The target is a bacterial UPF0033 domain-containing protein, or possibly one domain of it: MRESIVTATLDTSGKCCPMPIVETGRAIKALAQGEILEIIATDKGTQKDIPSWCERTGQTLLSMTEENGVFHYHVRKDR

The starting binder is a nanobody (VHH): QVQLQESGGGLVQAGGSLRLSCAASGSTSSIYLMGWYRQAPGKEREQVAGIDSDGETDYADSVKGRFTISRDNDTVYLQMNSLKPEDTAVYYCAARKKGILEGGKVSGYWGQGTQVTVSS

Predicted starting complex, target first:
């Protein structure tokens, strides 16, 4: 059984700062509270930027994984 | 186009039960996720329960153990047991289509909502 159902996937592959964060903010606004956004990124900076953005905005980072330079983040909208 | 119709809301005393139904019609073959959401006055709409095309379920912590989502084809149900005054809200059915977002857009459909009122 999956830990949680992903509501939407946002692919920011090939994009660099600030675009992955800008797009994450836009996507989260489109979700309802409790919904989960999967973010796909290739910019190494997102490993710092996504967790910082979640802390600053009150969202919950559920997981952060990496495989072959591709990063996956699961963020739940809590605010 | 997908149309969603909720039913089953009403007034119930705390500790009671209600069963909500949501029938989806139209272009339903692309629906990935159906779920129940609720919005109380002055609050943002929140996810209560979801069920995907594989039958996997997920629940908000506040309803886990009390609410059960189920699906029969394009109709989803929410069995709500041990209801509390805090569960009072308009309950909405929603359907989400599978897809990768471009530019942060999320596609989906919403019903018109059904009122659930839990008195103490």

The site spans the target's loop residues S4 to T7, the strand from A8 to D11, nearby K15, a helix face bearing E23, R26, A27 and A30, and the stretch from L31 to E35. Numbering is sequential along each chain, and residues belong to the binder unless marked as the target's. Every structure and outcome here comes from computing and comparing interfaces, not from measurement.

Each mutant is built from and compared with the template, the best design so far. The first template is the starting nanobody, which cannot be placed reliably on the target.

## Mutant 1

What does D52→I, in CDR2, do to predicted affinity?

Result: It leaves it about the same, and the template stays. Exchanging a carboxylate for a branched hydrocarbon does not by itself establish a reliable binding mode.

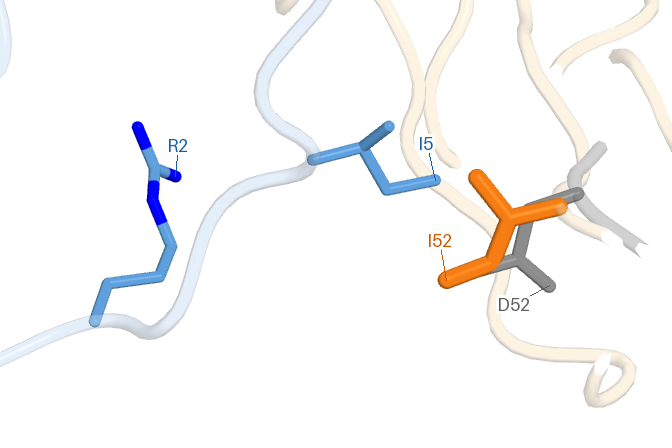
D52→I is shown with target R2 and I5, with the old side chain gray, the new one orange and target residues blue. Each close-up shows one of several predicted models, with close polar atoms joined by dashes; the text goes by what most predictions agree on, which may be fewer bonds.

## Mutant 2

Is the target expected to be bound less tightly after R96→N, in CDR3?

Result: Yes, less tightly, so the mutation is dropped. A long, positive side chain becomes a short, neutral amide, but neither complex is certain enough to reveal a lost contact.

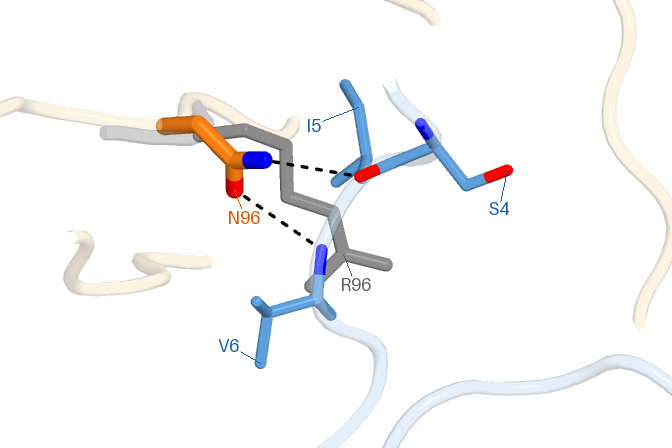
R96→N is shown with target S4, I5 and V6, the old binder laid onto the new pose.

## Mutant 3

Is the nanobody predicted to be a worse binder after G50→N, I51→L and E56→S in CDR2, plus L101→I in CDR3?

Result: Yes, it is worse, and the template stands. The mutations add a side chain at 50, remove a charge at 56 and shift hydrocarbon branching at 51 and 101. Placement remains uncertain, and none can be singled out.

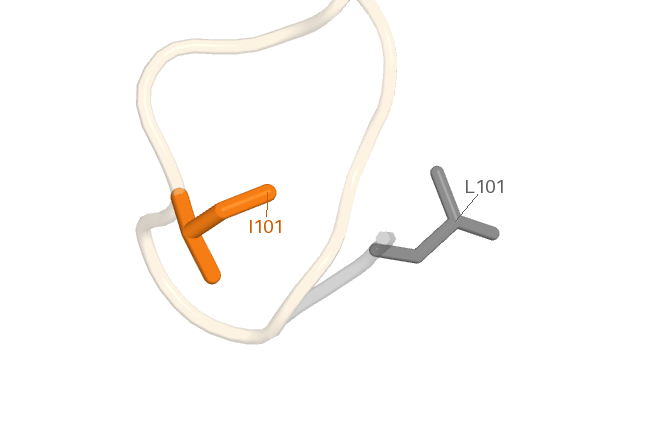
L101→I is shown with the old binder laid onto the new pose and no target residue close by.

## Mutant 4

How does predicted affinity respond to D52→R in CDR2 and G103→S in CDR3?

Result: It hardly moves, and neither mutation is kept. Reversing the charge at 52 while adding a small polar side chain at 103 still leaves the complex poorly defined.

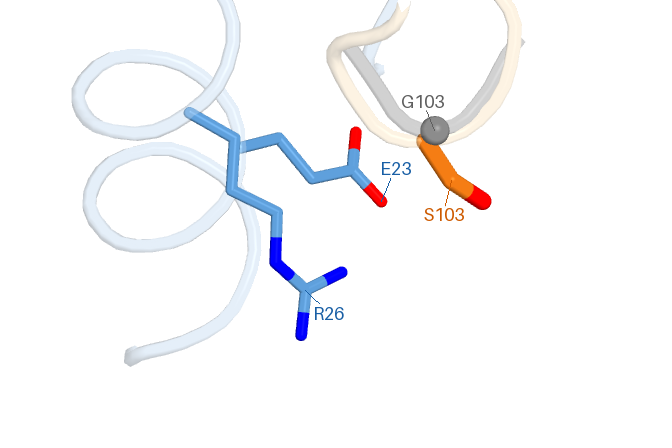
G103→S is shown with target E23 and R26.

## Mutant 5

Does modelled binding loosen after Y32→F in CDR1, D58→N in CDR2, and R96→W and L101→F in CDR3?

Result: Yes, it loosens, and the set is discarded. The binder sheds a hydroxyl and two charges and gains aromatic bulk in CDR3. There are no dependable contacts to explain the decline.

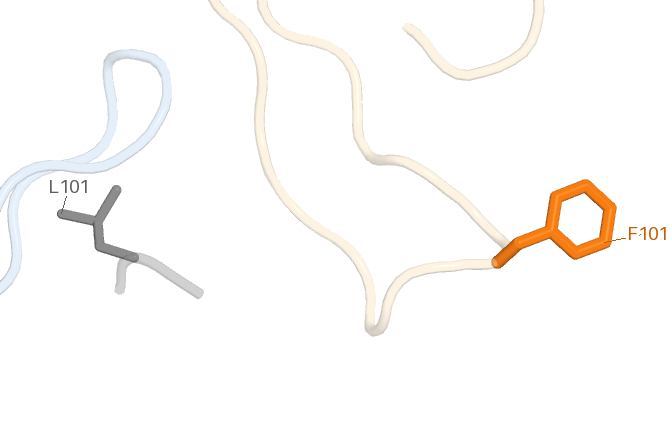
L101→F is shown with the old binder overlaid on the new pose and no target residue in range.

## Mutant 6

Do L33→F in CDR1, D52→Q in CDR2, and G99→L and G104→N in CDR3 make a poorer predicted binder?

Result: Yes, a poorer one, so the template is unchanged. Replacing glycines may restrict the shapes CDR3 can take, but without a trustworthy complex this is conjecture.

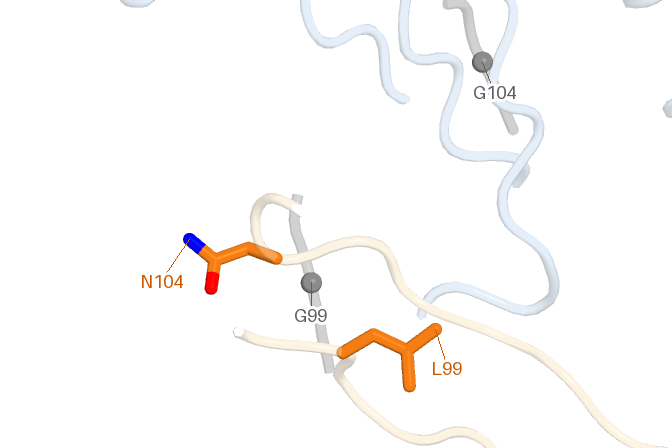
G104→N and G99→L are shown with the old binder laid onto the new pose and no target residue nearby.

## Mutant 7

What effect does T57→L, in CDR2, have on computed affinity?

Result: Essentially none, and T57 stays. Trading a small hydroxyl-bearing side chain for a larger, greasier one leaves the nanobody's position unresolved.

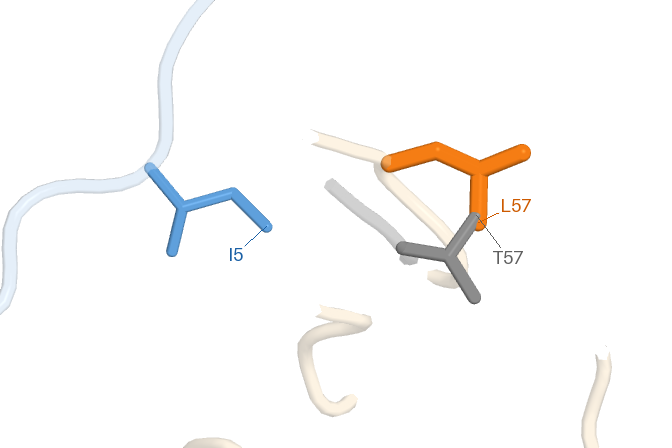
T57→L is shown with target I5.

## Mutant 8

Is the predicted hold on the target weaker after D52→I and E56→D in CDR2, with E102→R and G108→A in CDR3?

Result: No, it is stronger, and this mutant becomes the template. A defined complex now appears. I52 packs against target I5, which D56 only grazes. R102 lies against target D11, forms a salt bridge with it and hydrogen-bonds to the backbone of target S13, although it also approaches the like charge of target K15. A108 makes no lasting contact.

Isoleucine plausibly suits the hydrophobic target I5 better than aspartate does, and arginine complements an acid that glutamate would repel. Yet D52→I alone makes no clear difference in mutant 1, so the credit belongs to the combination.

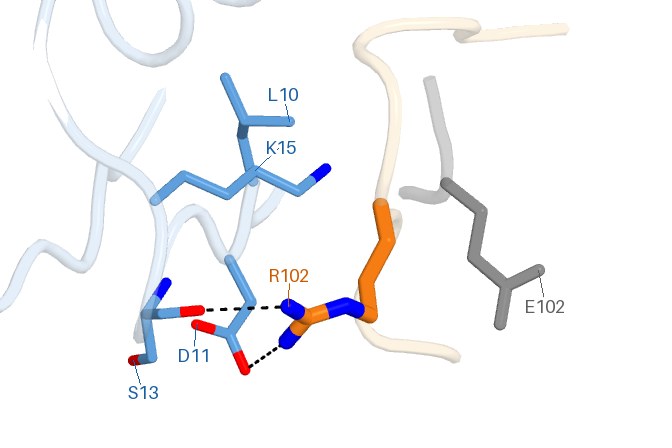
E102→R is shown with target L10, D11, S13 and K15.

## Mutant 9

Is the binder expected to fall behind the template after R96→Y and I100→A, both in CDR3?

Result: Yes, far behind, and both are rejected. In the template, R96 rests on target T7 and forms a salt bridge with target E35, while I100 covers target T9 and D11. The mutant no longer docks convincingly. Tyrosine cannot supply the charge and alanine offers little packing surface, so either loss could be responsible.

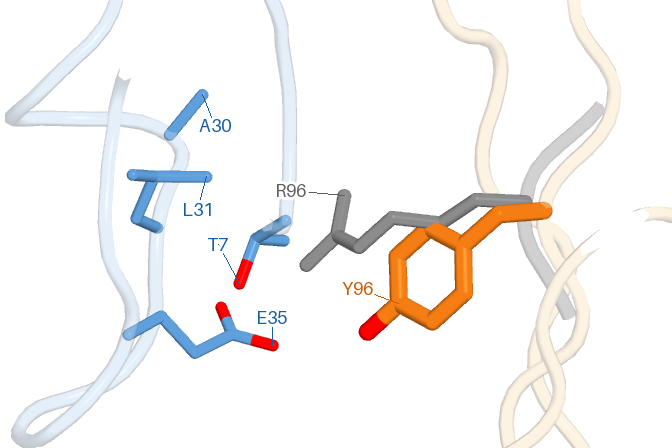
R96→Y is shown with target T7, A30, L31 and E35, the mutant laid onto the template's pose.

## Mutant 10

What does G99→E, in CDR3, do to modelled affinity?

Result: It raises it, and E99 joins the template. G99 only brushes target T9, whereas E99 makes a backbone-to-backbone hydrogen bond with it. L101 gains packing against target L10, V106 gains it against target L31, and R102 is no longer close to target K15. In exchange, Y32 loses its hydrogen bond to the backbone of target V6, and I100 its packing on target D11.

Since the new bond uses main-chain atoms, glutamate probably helps by shaping the loop along the target strand.

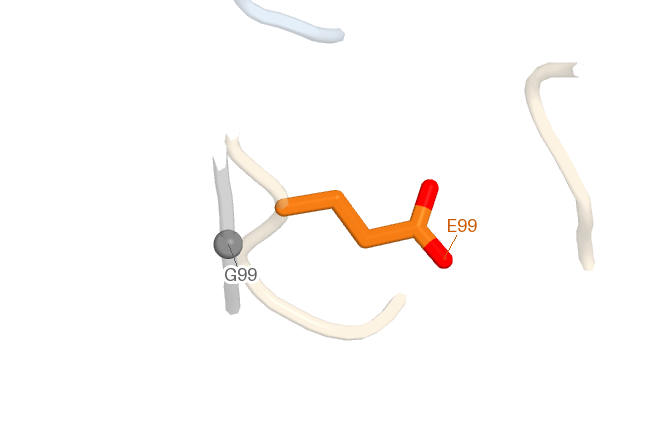
G99→E is shown with no target residue near enough to draw.

## Mutant 11

Is the target predicted to be held less tightly after G103→H and G104→P, in CDR3?

Result: No, more tightly, and both are carried forward. G104 has no consistent contact, but P104 sits against target E23, R26 and A27. H103, like the glycine before it, touches the target only lightly. Elsewhere, E44 hydrogen-bonds to target Q33, I100 regains target D11, and R102 bonds to that aspartate's backbone.

Proline may both stiffen the loop and offer the helix a compact nonpolar surface, though its effect is not separated from that of H103.

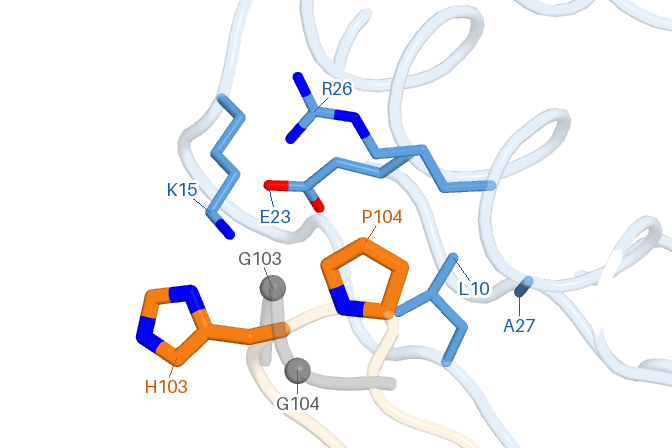
G104→P and G103→H are shown with target L10, K15, E23, R26 and A27.

## Mutant 12

Do I100→H and L101→R, in CDR3, give a worse predicted binder than the template?

Result: Yes, a far worse one, and neither is kept. H100 loses the packing that I100 makes on target T9 and D11. R101 keeps the main-chain hydrogen bond with target D11, but gives up the one with target T9 and the packing on target L10. P104 also slips off target E23, among other shifts. New hydrogen bonds from Y32 and R96 to the target backbone do not compensate, suggesting that this strand prefers hydrophobic neighbours.

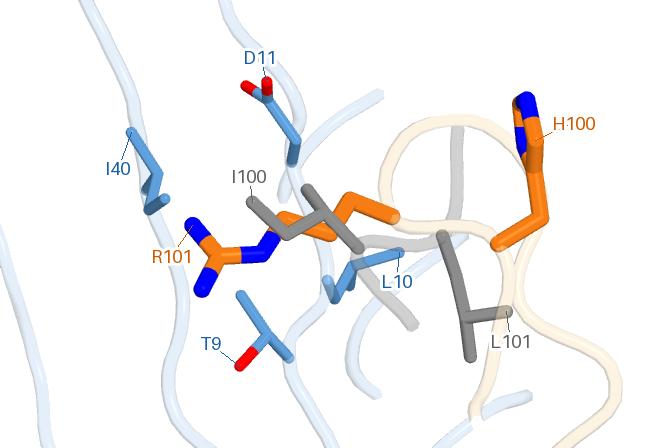
L101→R and I100→H are shown with target T9, L10, D11 and I40.

## Mutant 13

What happens to computed affinity with G50→L, D56→S, T57→D and D58→N, all in CDR2?

Result: It falls sharply, and the template stands. The hydrogen bond from the T57 backbone to target R2 disappears. N58 still packs against target I5, while L50, S56 and D57 merely skim it. Farther away, L33 loses target T7, E44 loses target Q33 and Q47 loses target E35. Such scattered losses suggest that the binder shifts, perhaps from added bulk at 50, but no mutation is isolated.

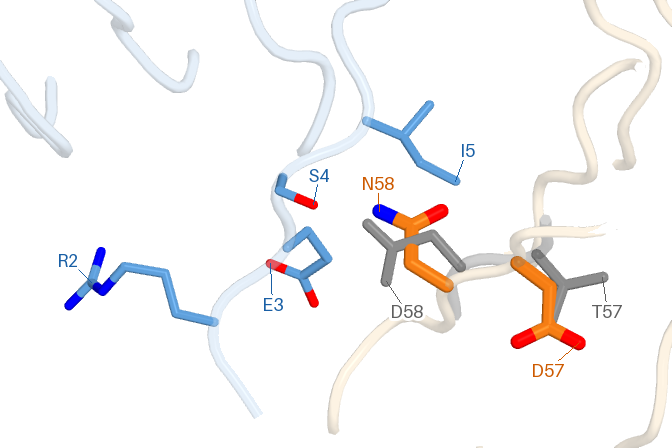
D58→N and T57→D are shown with target R2, E3, S4 and I5.

## Mutant 14

Is looser binding expected after T57→N and D58→N in CDR2, with R96→K and P104→A in CDR3?

Result: Yes, much looser, so the set is dropped. K96 preserves the salt bridge with target E35 but not arginine's packing on target T7. A104 reaches target R26 and A27 but no longer E23. N57 lacks the backbone bond to target R2, while N58 stays on target I5. L33 also leaves target T7, and R102 loses its bond to target S13. Several modest losses may be adding up.

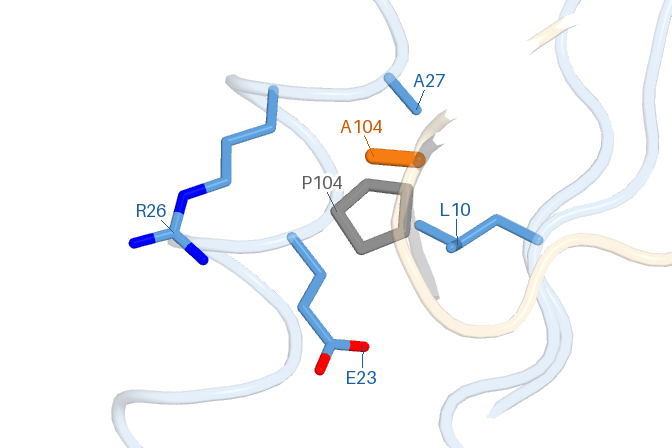
P104→A is shown with target L10, E23, R26 and A27.

## Mutant 15

Is the nanobody predicted to bind worse with P104→Y as its only mutation?

Result: Yes, far worse, and P104 stays. Proline fits against target E23, R26 and A27, whereas tyrosine leaves no credible placement for the binder. The large ring may not fit against the helix, or CDR3 may miss proline's backbone constraint.

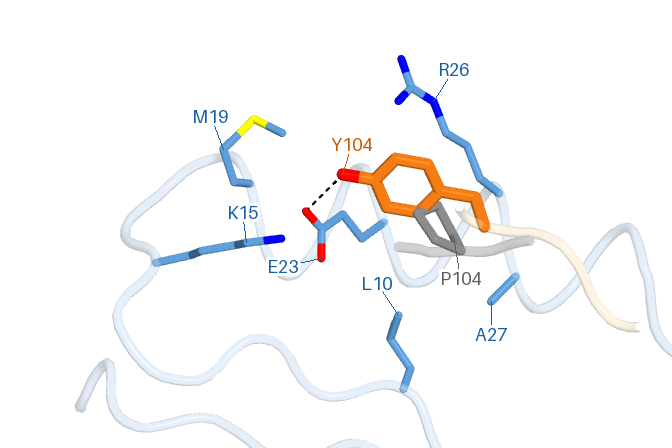
P104→Y is shown with target L10, K15, M19, E23, R26 and A27.

## Mutant 16

How does G50→Y, in CDR2, change predicted affinity?

Result: It reduces it greatly, and G50 is retained. Glycine just touches target I5, and with tyrosine the complex becomes uncertain. There is probably little room for a large side chain here, which would also fit the decline with leucine in mutant 13.

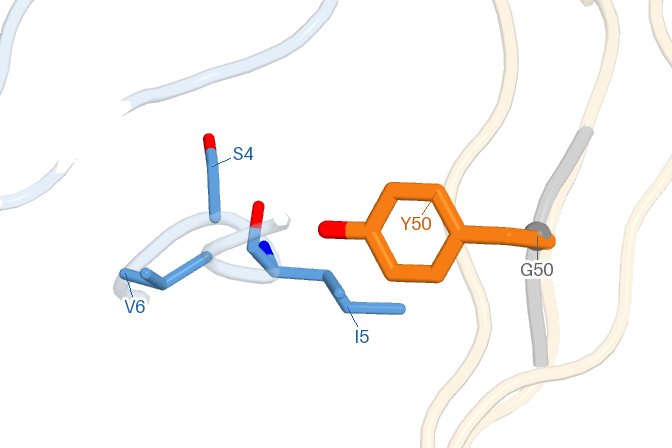
G50→Y is shown with target S4, I5 and V6, the mutant laid onto the template's pose.

## Mutant 17

Does the modelled grip weaken after L33→F in CDR1 and V106→I in CDR3?

Result: Yes, it weakens, and the template is unchanged. L33 spans target I5 and T7, but F33 keeps only the isoleucine. I106 stays on target A8 and A27 while exchanging target A30 for L31. L101 loses its packing on target L10, and a new salt bridge between D56 and target R2 does not make up the difference. Both replacements are hydrophobic but larger, so shape is the likely problem.

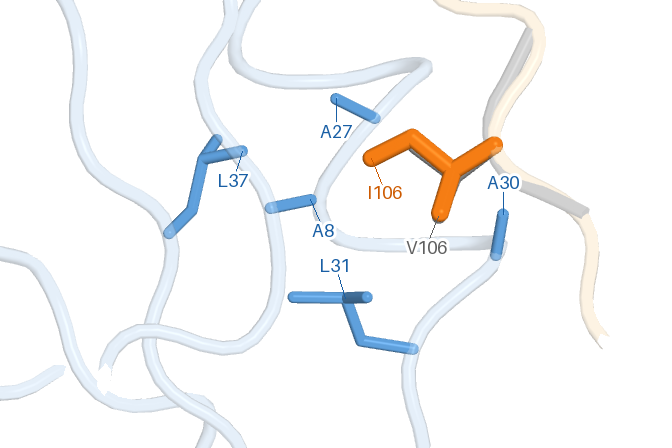
V106→I is shown with target A8, A27, A30, L31 and L37.

## Mutant 18

What do I52→N and D56→E in CDR2, with H103→G and S107→P in CDR3, do to expected affinity?

Result: They lower it steeply, and the mutant is set aside. N52 only grazes target I5, where I52 packs against it. E56 and G103 remain marginal, position 107 has no stable contact before or after, and V106 loses target A8. Putting a polar amide in place of a hydrophobic contact is a plausible cause, though not an isolated one.

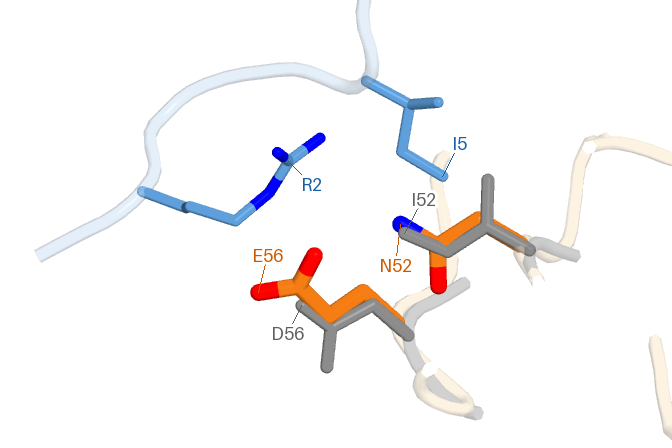
D56→E and I52→N are shown with target R2 and I5.

## Mutant 19

Does S107→P alone, in CDR3, make a worse predicted binder than the template?

Result: No, a better one, and it is adopted. Neither serine nor proline holds a steady contact with the target, while E44 loses its bond to target Q33 and V106 its packing on target A8. The contacts therefore do not explain the gain, although proline may steady the loop. The decline in mutant 18 now appears to come from its other mutations.

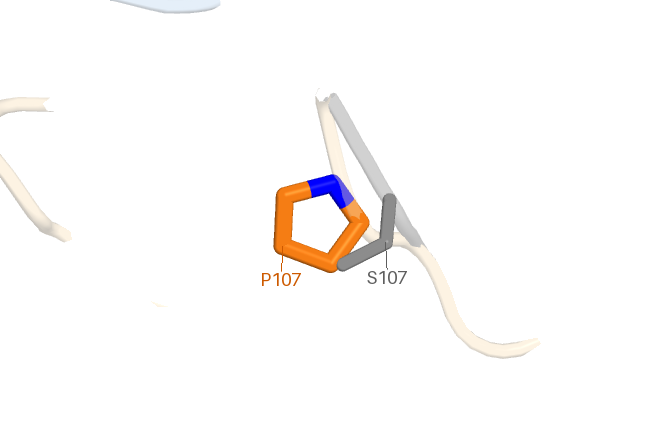
S107→P is shown with no target residue close enough to draw.

## What the target wants

Mutant 19 is the best design overall and is predicted to bind far better than the start, in a confidently modelled complex. It carries D52→I, E56→D, G99→E, E102→R, G103→H, G104→P, S107→P and G108→A.

Its sequence is: QVQLQESGGGLVQAGGSLRLSCAASGSTSSIYLMGWYRQAPGKEREQVAGIISDGDTDYADSVKGRFTISRDNDTVYLQMNSLKPEDTAVYYCAARKKEILRHPKVPAYWGQGTQVTVSS

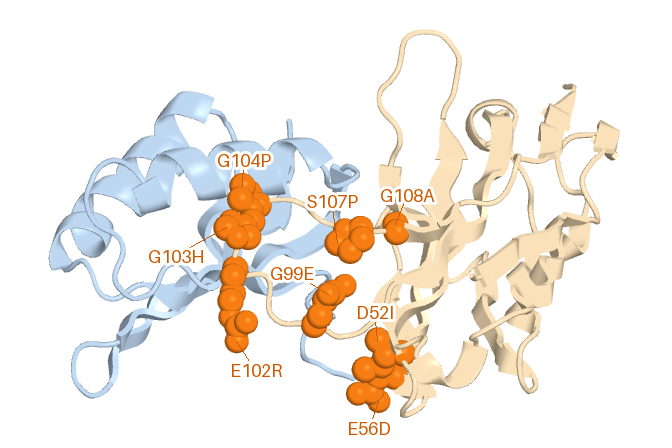
The whole final complex is shown with the target pale blue, the binder pale orange and side chains that differ from the start as orange spheres.

The predictions favor aliphatic side chains at 33 and 52 around target I5, with D58 packing on that residue and hydrogen-bonding to its backbone. At 96 they favor arginine, which combines a salt bridge to target E35 with packing on target T7. The framework contributes too: Y37 hydrogen-bonds to target E35, Q47 packs against it, and the R45 and Q47 backbones pair with that of target Q33.

Along the target strand from T9 to D11, they favor hydrophobic I100 and L101, the latter also pairing backbone to backbone. Against the target helix, they favor compact nonpolar residues, P104 and V106. E99 and P107 each help, probably through loop shape. R102 ends up bonding to target K15 through its own backbone, so its earlier salt bridge may not be essential.

The predictions disfavor tyrosine at 50 or 104. Less certainly, because the mutations come in groups, they also disfavor polar residues at 52, 100 and 101, larger ones at 33 and 106, and replacing T57, D58 or R96.